# Single replacements in a nanobody against a DUF1654 protein

The target is a DUF1654 domain-containing protein from Gammaproteobacteria. The site addressed by the nanobody is mostly helical, with a few loop residues, and presents both charged and hydrophobic side chains. All structures and changes in binding described here come from computation, not from measurement.

Target sequence: MSAQFKAAASYQQLSRRIQQQIARARDREQFAVTVYRFDEDDPAAWERMLGEFEELDYVSVSRVGVAEALITWNAAEAEAAS

Starting nanobody: AVQLQASGGGFVQPGGSLRLSCAASGFTFSDYAIGWFRQAPGKEREFVSYIDYDGDSTYYADSVKGRFTISRDNSKNTVYLQMNSLRAEDTATYYCAKSALGLVSPNKYWYSYWGQGTQVTVSS

The predicted pose of the binder on its target:
């Protein structure tokens, strides 16, 4: 198995894990999650994920460490859409 | 460059049907959920439907549930919206959008790129 297969699966695994955290936070009427990069996560996938959040107007990313970020979103905008 | 091209709009009588297409390029289509939204003049863009990256999960706004069907063909990089039993209230410009991270959400603020819209007009 090449490292590229691992990297691709790692991005989808990372993306799904973070999506589940966001979904659980939304179900609990929370507007923030702290996300962690584990040792087995691809650093490039981590940066891609954070970059996609940073492109959103109503989502903020606070990089609290090399492997830790706080993602927050605007409660009023989130409530208006649902 | 990310491109989302919506097409298939037109003029239709109440009770009629239309099928919209959203052709995508410039990104790994099978990684992302796609949403349909619509906007009538003077109104905010509102959620219509979304479909998860592999098509297993779909969701509809209450106003269209039972009348609209979303689907996707990842081999053609295309999402479809079948609209049946159309009403005057469905008149709007319809947009498709790419979610961030493939996140499934009715919240427009989780979508990072928006295609050009296609006009749907339902009039007697």
């Amino acid at each position: 198995m090449s490292a590229q297969f691992k990297a691709a699966a790692s991005y989808q695994q990372l993306s799904r894990r973070i999506q589940q955290q966001i979904a659980r936070a939304r179900d609990r009427e929370q507007f923030a999650v702290t996300v962690y990069r584990f040792d087995e996560d691809d650093p490039a996938a981590w940066e891609r994920m954070l970059g996609e959040f940073e492109e959103l107007d109503y989502v903020s990313v606070s990089r609290v460490g090399v492997a830790e970020a706080l993602i927050t979103w605007n409660a009023a905008e989130a409530e208006a859409a649902s | 460059a990310v491109q989302l091209q919506a097409s298939g709009g037109g003029f239709v009588q109440p009770g009629g049907s239309l099928r919209l297409s959203c052709a995508a390029s410039g990104f790994t289509f099978s990684d992302y959920a796609i949403g349909w939204f619509r906007q009538a003049p003077g109104k905010e863009r509102e959620f219509v439907s979304y479909i998860d990256y592999d098509g297993d999960s779909t969701y509809y706004a209450d106003s269209v549930k039972g009348r609209f069907t979303i689907s996707r063909d990842n081999s053609k990089n295309t999402v479809y919206l079948q609209m049946n039993s159309l009403r005057a209230e469905d008149t709007a410009t319809y947009y498709c959008a790419k979610s961030a991270l493939g996140l499934v959400s009715p919240n427009k603020y989780w979508y990072s790129y928006w295609g050009q819209g296609t006009q749907v007009t339902v009039s007697s």

Residues are numbered sequentially along each chain, not by an antibody scheme. In the starting model, Asp31 and Tyr32 of the binder's CDR1 meet target Gln12, Arg48 and Glu52, and Tyr53 of CDR2 lies against target Arg16. The remaining contacts come from CDR3, including Leu101 and Trp110, which both touch target Phe53. Each design makes one replacement in the current lead, initially the starting nanobody, and is compared with it.

## D52K

Replacing Asp52 of CDR2 with lysine leaves predicted binding about the same. Neither side chain holds a steady contact with the target, which probably explains why the charge reversal is tolerated. Elsewhere, binder Leu101 gains contact with target Glu52, and binder Tyr113 a hydrogen bond to target Glu55, without evident benefit. The starting nanobody remains the current lead.

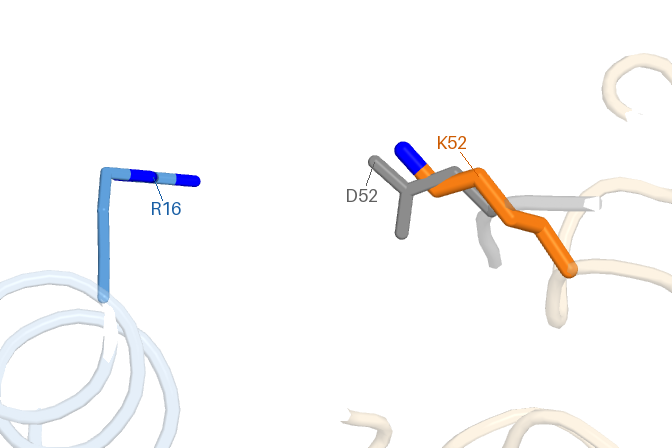
D52K beside target Arg16, with the old side chain in gray, the new one in orange and the target in blue. Throughout, dashed lines are the polar contacts of just the one model drawn; the text follows the consensus of the predictions, so the two can differ.

## G102L

Leucine in place of Gly102, in CDR3, is predicted to stabilize the complex. The glycine only grazes target Gln19, whereas the leucine rests against target Gln12 and Arg16 and hydrogen-bonds to Gln19 through its backbone. Binder Lys98 also gains a salt bridge to target Glu52, while binder Leu101 exchanges some contacts. Leucine plausibly helps by covering the nonpolar stems of long polar side chains. This design becomes the current lead.

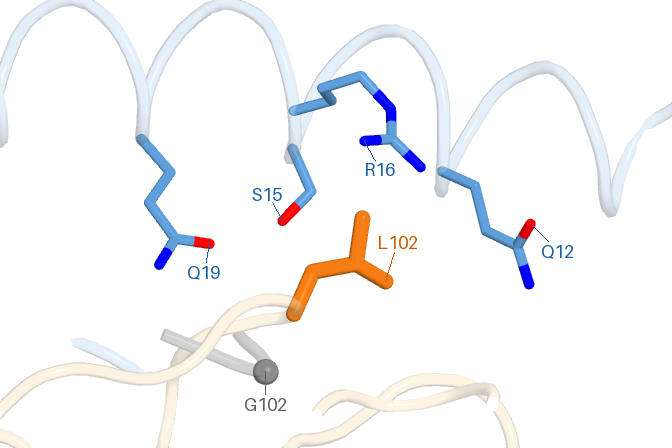
G102L with target Gln12, Ser15, Arg16 and Gln19.

## Y53G

Predicted binding is weaker when Tyr53 of CDR2 becomes glycine. The tyrosine lies against target Gln12 and hydrogen-bonds to target Arg16; glycine, lacking a side chain, keeps neither contact. The backbone bond from binder Leu102 to target Gln19 also disappears, suggesting that the effect extends to CDR3. Tyr53 is retained.

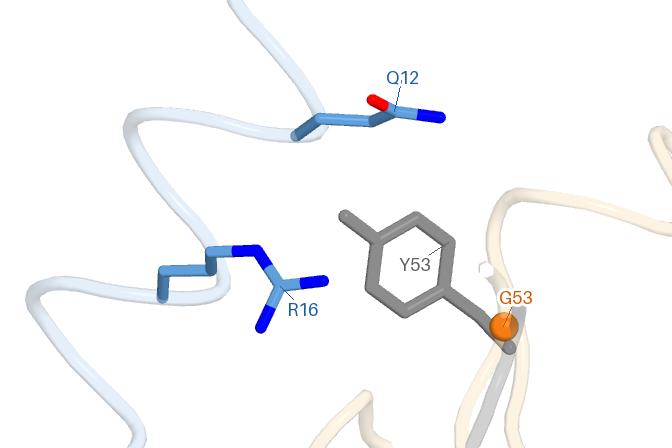
Y53G with target Gln12 and Arg16.

## S105G

The CDR3 replacement S105G makes no appreciable difference to predicted binding. Although Ser105 hydrogen-bonds to target Arg26 in the starting model, it only brushes that residue in the current lead, so there is apparently little to lose. Glycine has no lasting target contact, and binder Leu102 adds one with target Ser15. The replacement is not carried forward.

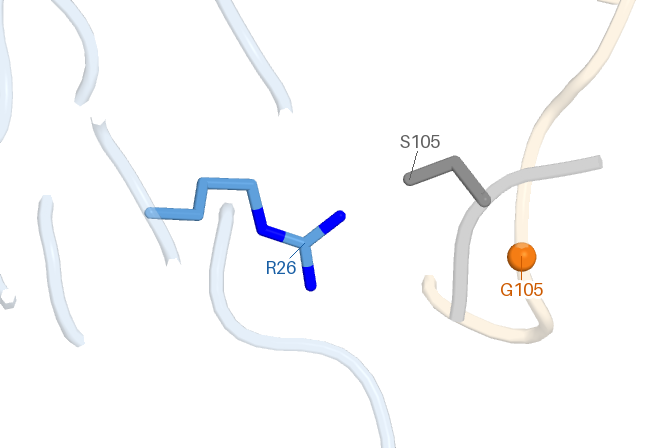
S105G beside target Arg26.

## L102H

With histidine replacing Leu102 of CDR3, the design is predicted to bind worse. Histidine keeps the contact with target Gln12 and the backbone bond to target Gln19, and adds packing and hydrogen bonds at target Ser15, but it no longer covers target Arg16. The new bonds may not repay that loss and the cost of taking a polar ring out of water. Leucine stays.

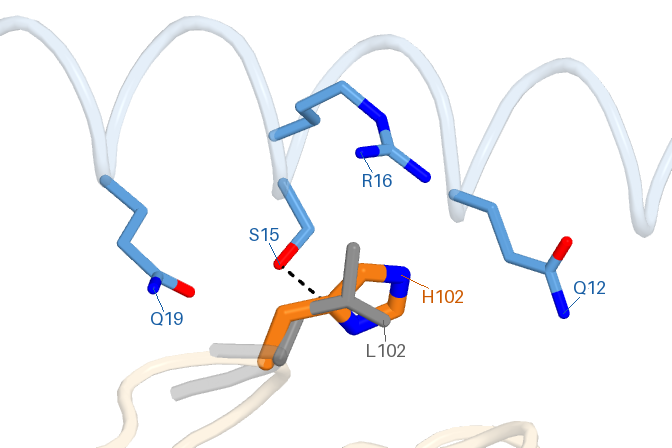
L102H among target Gln12, Ser15, Arg16 and Gln19.

## L101I

The modelled interface deteriorates when Leu101 of CDR3 becomes isoleucine. Leucine touches target Gln19 and Phe53, while its isomer touches target Glu52 and Phe53. Binder Lys98 loses its salt bridge, binder Leu102 its contact with target Arg16, and binder Leu103 its backbone bond to target Gln19. Branching closer to the backbone seems to disturb how the loop sits, and the current lead is unchanged.

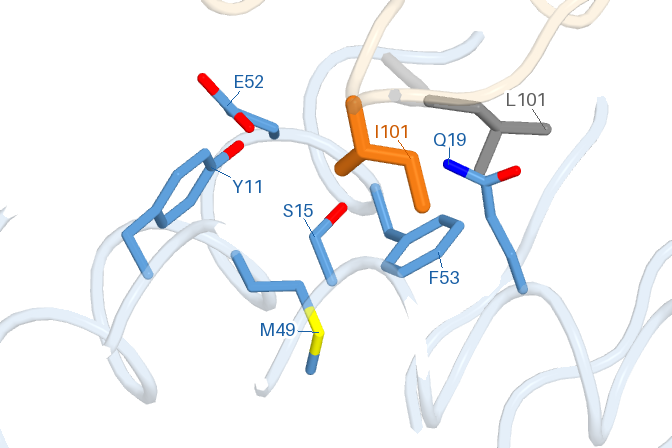
L101I with nearby target residues, including Gln19, Glu52 and Phe53.

## D31S

Changing Asp31 of CDR1 to serine is predicted to destabilize the complex. Aspartate engages three target residues: Tyr11 by packing, Gln12 by a hydrogen bond and Arg48 by a salt bridge. Serine preserves only the first. Being shorter and uncharged, it presumably cannot stand in for the carboxylate, and Asp31 is kept.

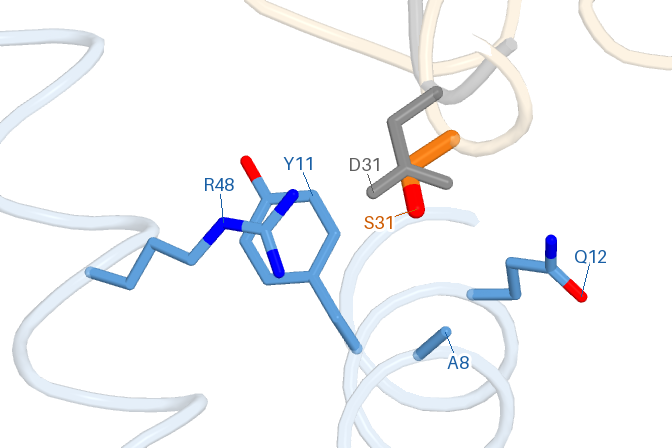
D31S with target Ala8, Tyr11, Gln12 and Arg48.

## Y32N

The neighbouring CDR1 replacement, Y32N, is inferior by the score. Tyr32 hydrogen-bonds to target Arg48 and Glu52 and also leans on the latter, whereas asparagine scarcely reaches Glu52. Binder Leu101 and Leu102 each lose an interaction with target Gln19 as well. Asparagine can form hydrogen bonds, but it appears to lack the reach and surface of the ring. Tyrosine remains.

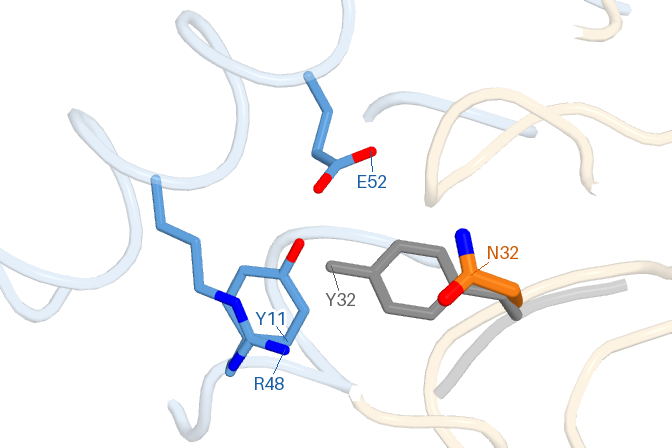
Y32N with target Tyr11, Arg48 and Glu52.

## Y53R

Arginine in place of Tyr53 in CDR2 gives weaker predicted binding. The packing against target Gln12 and the hydrogen bond to target Arg16 give way to a glancing contact with Gln12. Binder Leu101 gains contacts, but binder Asp31 loses those with target Tyr11 and Gln12, and binder Lys98 loses its salt bridge. A positive charge may be poorly suited to the vicinity of target Arg16. The design is set aside.

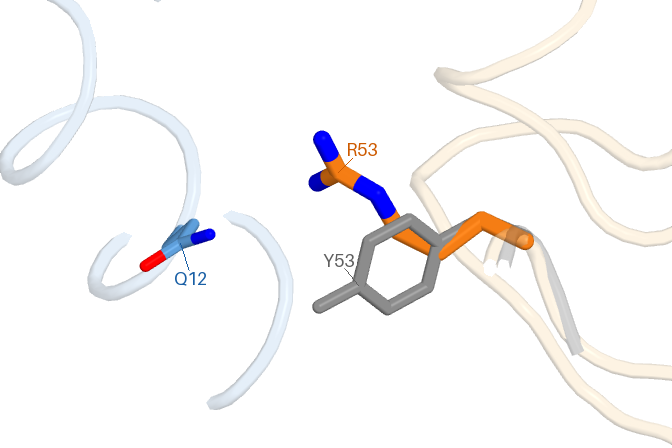
Y53R beside target Gln12, with the old binder superimposed on the new pose.

## V104G

Replacing Val104 of CDR3 with glycine is predicted to stabilize the complex greatly. Both residues make only marginal contact with target Gln19, and no interaction is gained or lost elsewhere, so the contacts do not explain the result. Glycine can adopt backbone conformations unfavorable for valine and might relieve strain in the loop, but this is conjecture. The current lead now carries G102L+V104G.

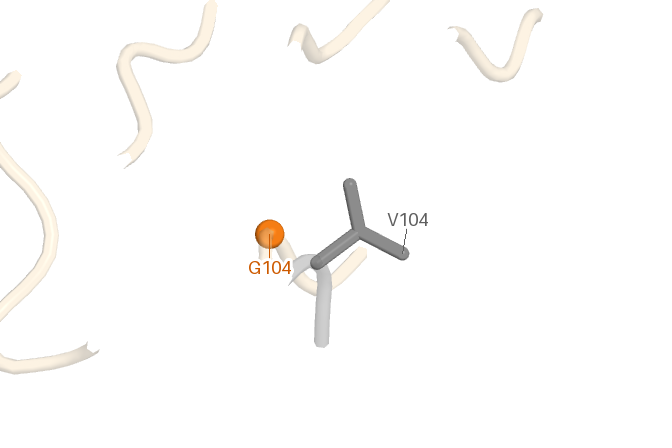
V104G, with no target residue close enough to be drawn.

## L103A

The modelled interface improves when Leu103 of CDR3 is shortened to alanine. The backbone hydrogen bond to target Gln19 survives, and although position 103 stops packing against that residue, binder Leu102 begins to do so. Binder Tyr32 loses a contact with target Tyr11. One reading is that position 103 serves mainly through its backbone, and a smaller side chain lets its neighbour settle closer. L103A joins the current lead.

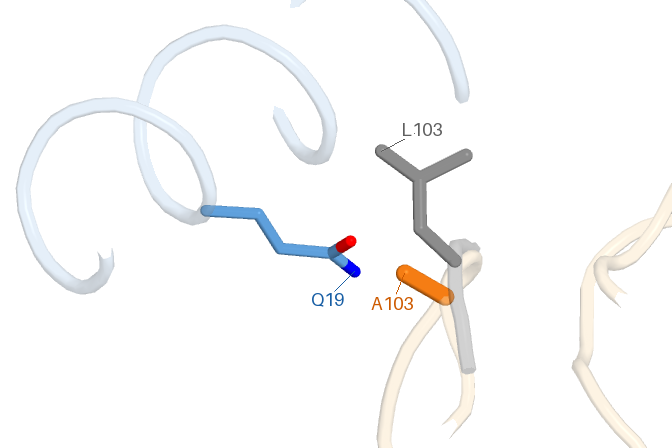
L103A beside target Gln19.

## L102E

Predicted binding is far weaker with glutamate replacing Leu102. In the current lead, this CDR3 leucine spans target Gln12, Ser15, Arg16 and Gln19. Glutamate holds only Ser15, by packing and a backbone hydrogen bond, and forms no salt bridge with Arg16 despite their opposite charges. Binder Asn107 and Tyr109 also lose contacts around target Ala76. Nonpolar coverage seems to matter more here than charge pairing, and leucine is retained.

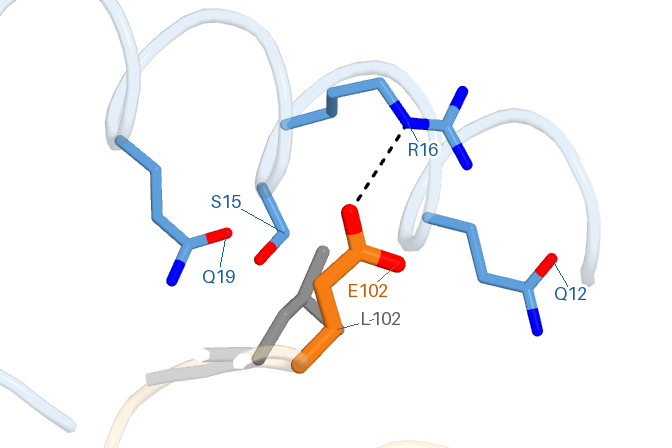
L102E with target Gln12, Ser15, Arg16 and Gln19.

## W110I

Exchanging Trp110 of CDR3 for isoleucine is predicted to destabilize the complex severely. Tryptophan lies against a hydrophobic cluster of target Phe53, Leu56, Val59 and Trp73, while isoleucine merely skims target Leu56 and Tyr58. Binder Asn107 loses its hydrogen bond to target Ala76, and binder Tyr109 its packing against target Ala76 and Ala80. Isoleucine is hydrophobic but probably too small to cover the cluster. The current lead stands.

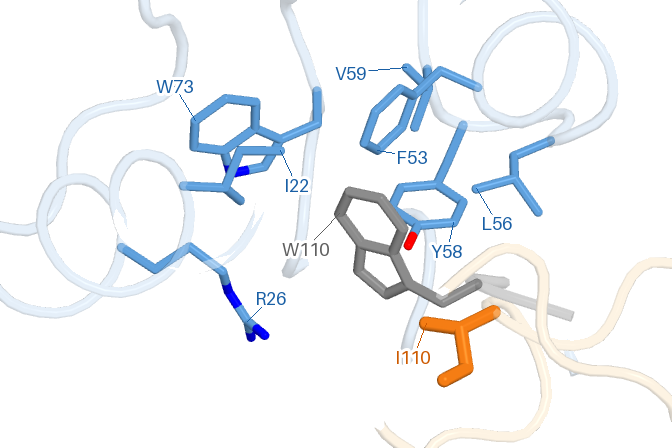
W110I with surrounding target residues, including Phe53, Leu56, Tyr58, Val59 and Trp73.

## L102Q

The design with glutamine in place of Leu102 is predicted to bind much worse. This CDR3 position still meets target Gln12 and Ser15 but gives up target Arg16 and Gln19, and a new hydrogen bond from binder Tyr32 to target Tyr11 does not compensate. Because glutamine is neutral, charge alone is unlikely to explain the glutamate result; histidine, glutamate and glutamine are all polar, and all leave Arg16. Leu102 is kept.

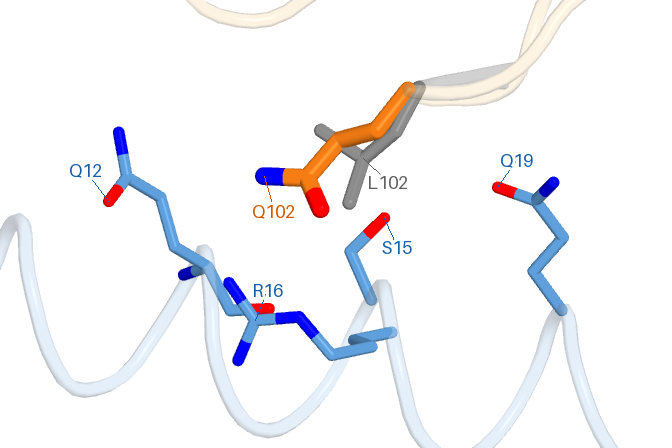
L102Q among target Gln12, Ser15, Arg16 and Gln19.

## W110V

With valine replacing Trp110 in CDR3, the modelled interface deteriorates sharply. Of the target's hydrophobic cluster, only Leu56 remains faintly in contact. As with isoleucine, binder Asn107 and Tyr109 lose interactions at target Ala76 and Ala80, while binder Tyr32 gains a bond to target Tyr11. The shared pattern suggests that the broad indole ring both covers the cluster and positions the adjoining loop. Tryptophan stays.

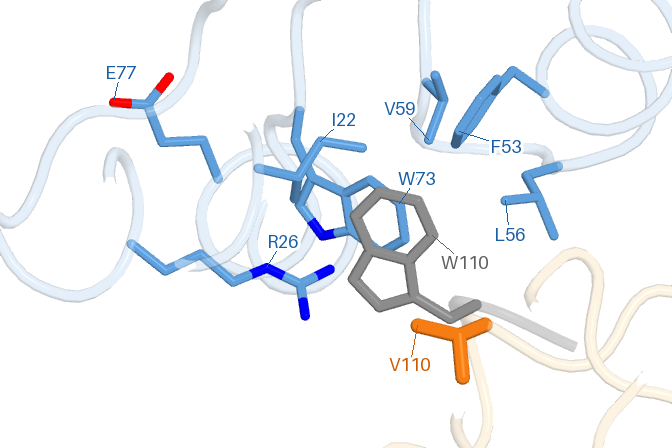
W110V with surrounding target residues, including Phe53, Leu56, Val59 and Trp73.

## D31Y

Tyrosine in place of Asp31 in CDR1 is far inferior by the score. The ring lies against target Ala8, Tyr11 and Arg48, but the hydrogen bond to target Gln12 and the salt bridge to Arg48 are gone. Binder Tyr32 also loses its hydrogen bond to that arginine. Together with D31S, this implies that packing does not make up for the carboxylate's polar interactions. The replacement is not adopted.

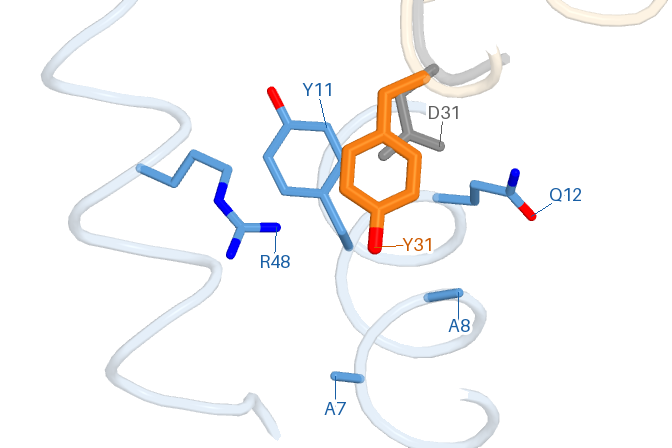
D31Y with target Ala7, Ala8, Tyr11, Gln12 and Arg48.

## Y53Q

When Tyr53 of CDR2 becomes glutamine, the design is predicted to bind worse. Glutamine comes within reach of target Gln12 and Arg16 but reproduces neither the packing against the first nor the hydrogen bond to the second. An added contact between binder Trp110 and target Arg26 does not offset this. A rigid ring with a hydroxyl seems to fit better than glycine or either flexible polar side chain, and Tyr53 remains.

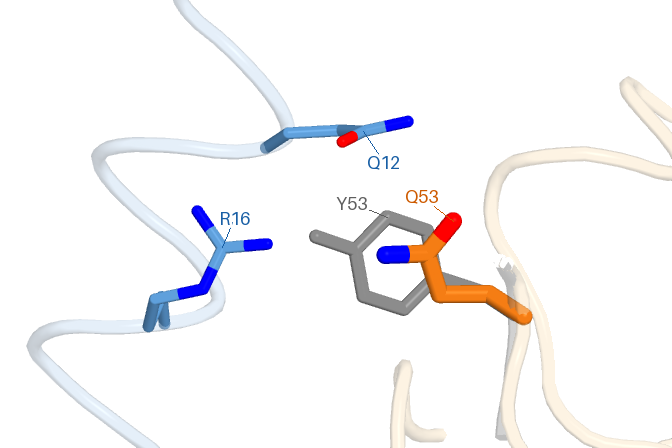
Y53Q with target Gln12 and Arg16.

## G102L+L103A+V104G

The best design overall carries G102L+L103A+V104G, three consecutive replacements in CDR3, and its predicted binding is far stronger than that of the starting nanobody. Its interface is modelled with confidence.

Final sequence: AVQLQASGGGFVQPGGSLRLSCAASGFTFSDYAIGWFRQAPGKEREFVSYIDYDGDSTYYADSVKGRFTISRDNSKNTVYLQMNSLRAEDTATYYCAKSALLAGSPNKYWYSYWGQGTQVTVSS

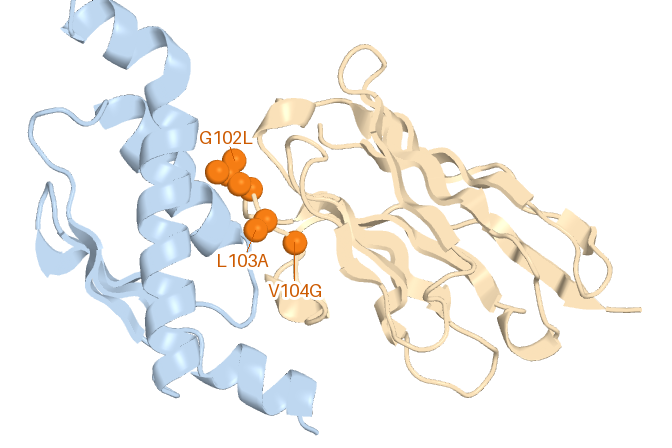
The whole final complex, with the target in pale blue, the binder in pale orange and the side chains that differ from the start as orange spheres.

For this target, the predictions favor a binder that combines hydrophobic packing from CDR3 with polar contacts from CDR1 and CDR2. In CDR3, they favor a large aromatic side chain at 110, over target Phe53, Leu56, Val59 and Trp73; leucine at 101, against target Gln19 and Phe53; and leucine at 102, along the target helix from Gln12 to Gln19. Small residues are preferred immediately afterwards, alanine at 103 and glycine at 104. In the other loops, the preferences are aspartate at 31 for target Gln12 and Arg48, tyrosine at 32 for target Arg48 and Glu52, and tyrosine at 53 for target Gln12 and Arg16. Binder Lys98, Ala100, Asn107, Tyr109 and Tyr113 complete the modelled interface, but their preferences are untested, and the replacements tried at binder positions 52 and 105 make little difference.

The predictions disfavor polar side chains at binder position 102, smaller aliphatic ones at 110, isoleucine at 101, and loss of the carboxylate at 31 or of the tyrosine at 32 or 53.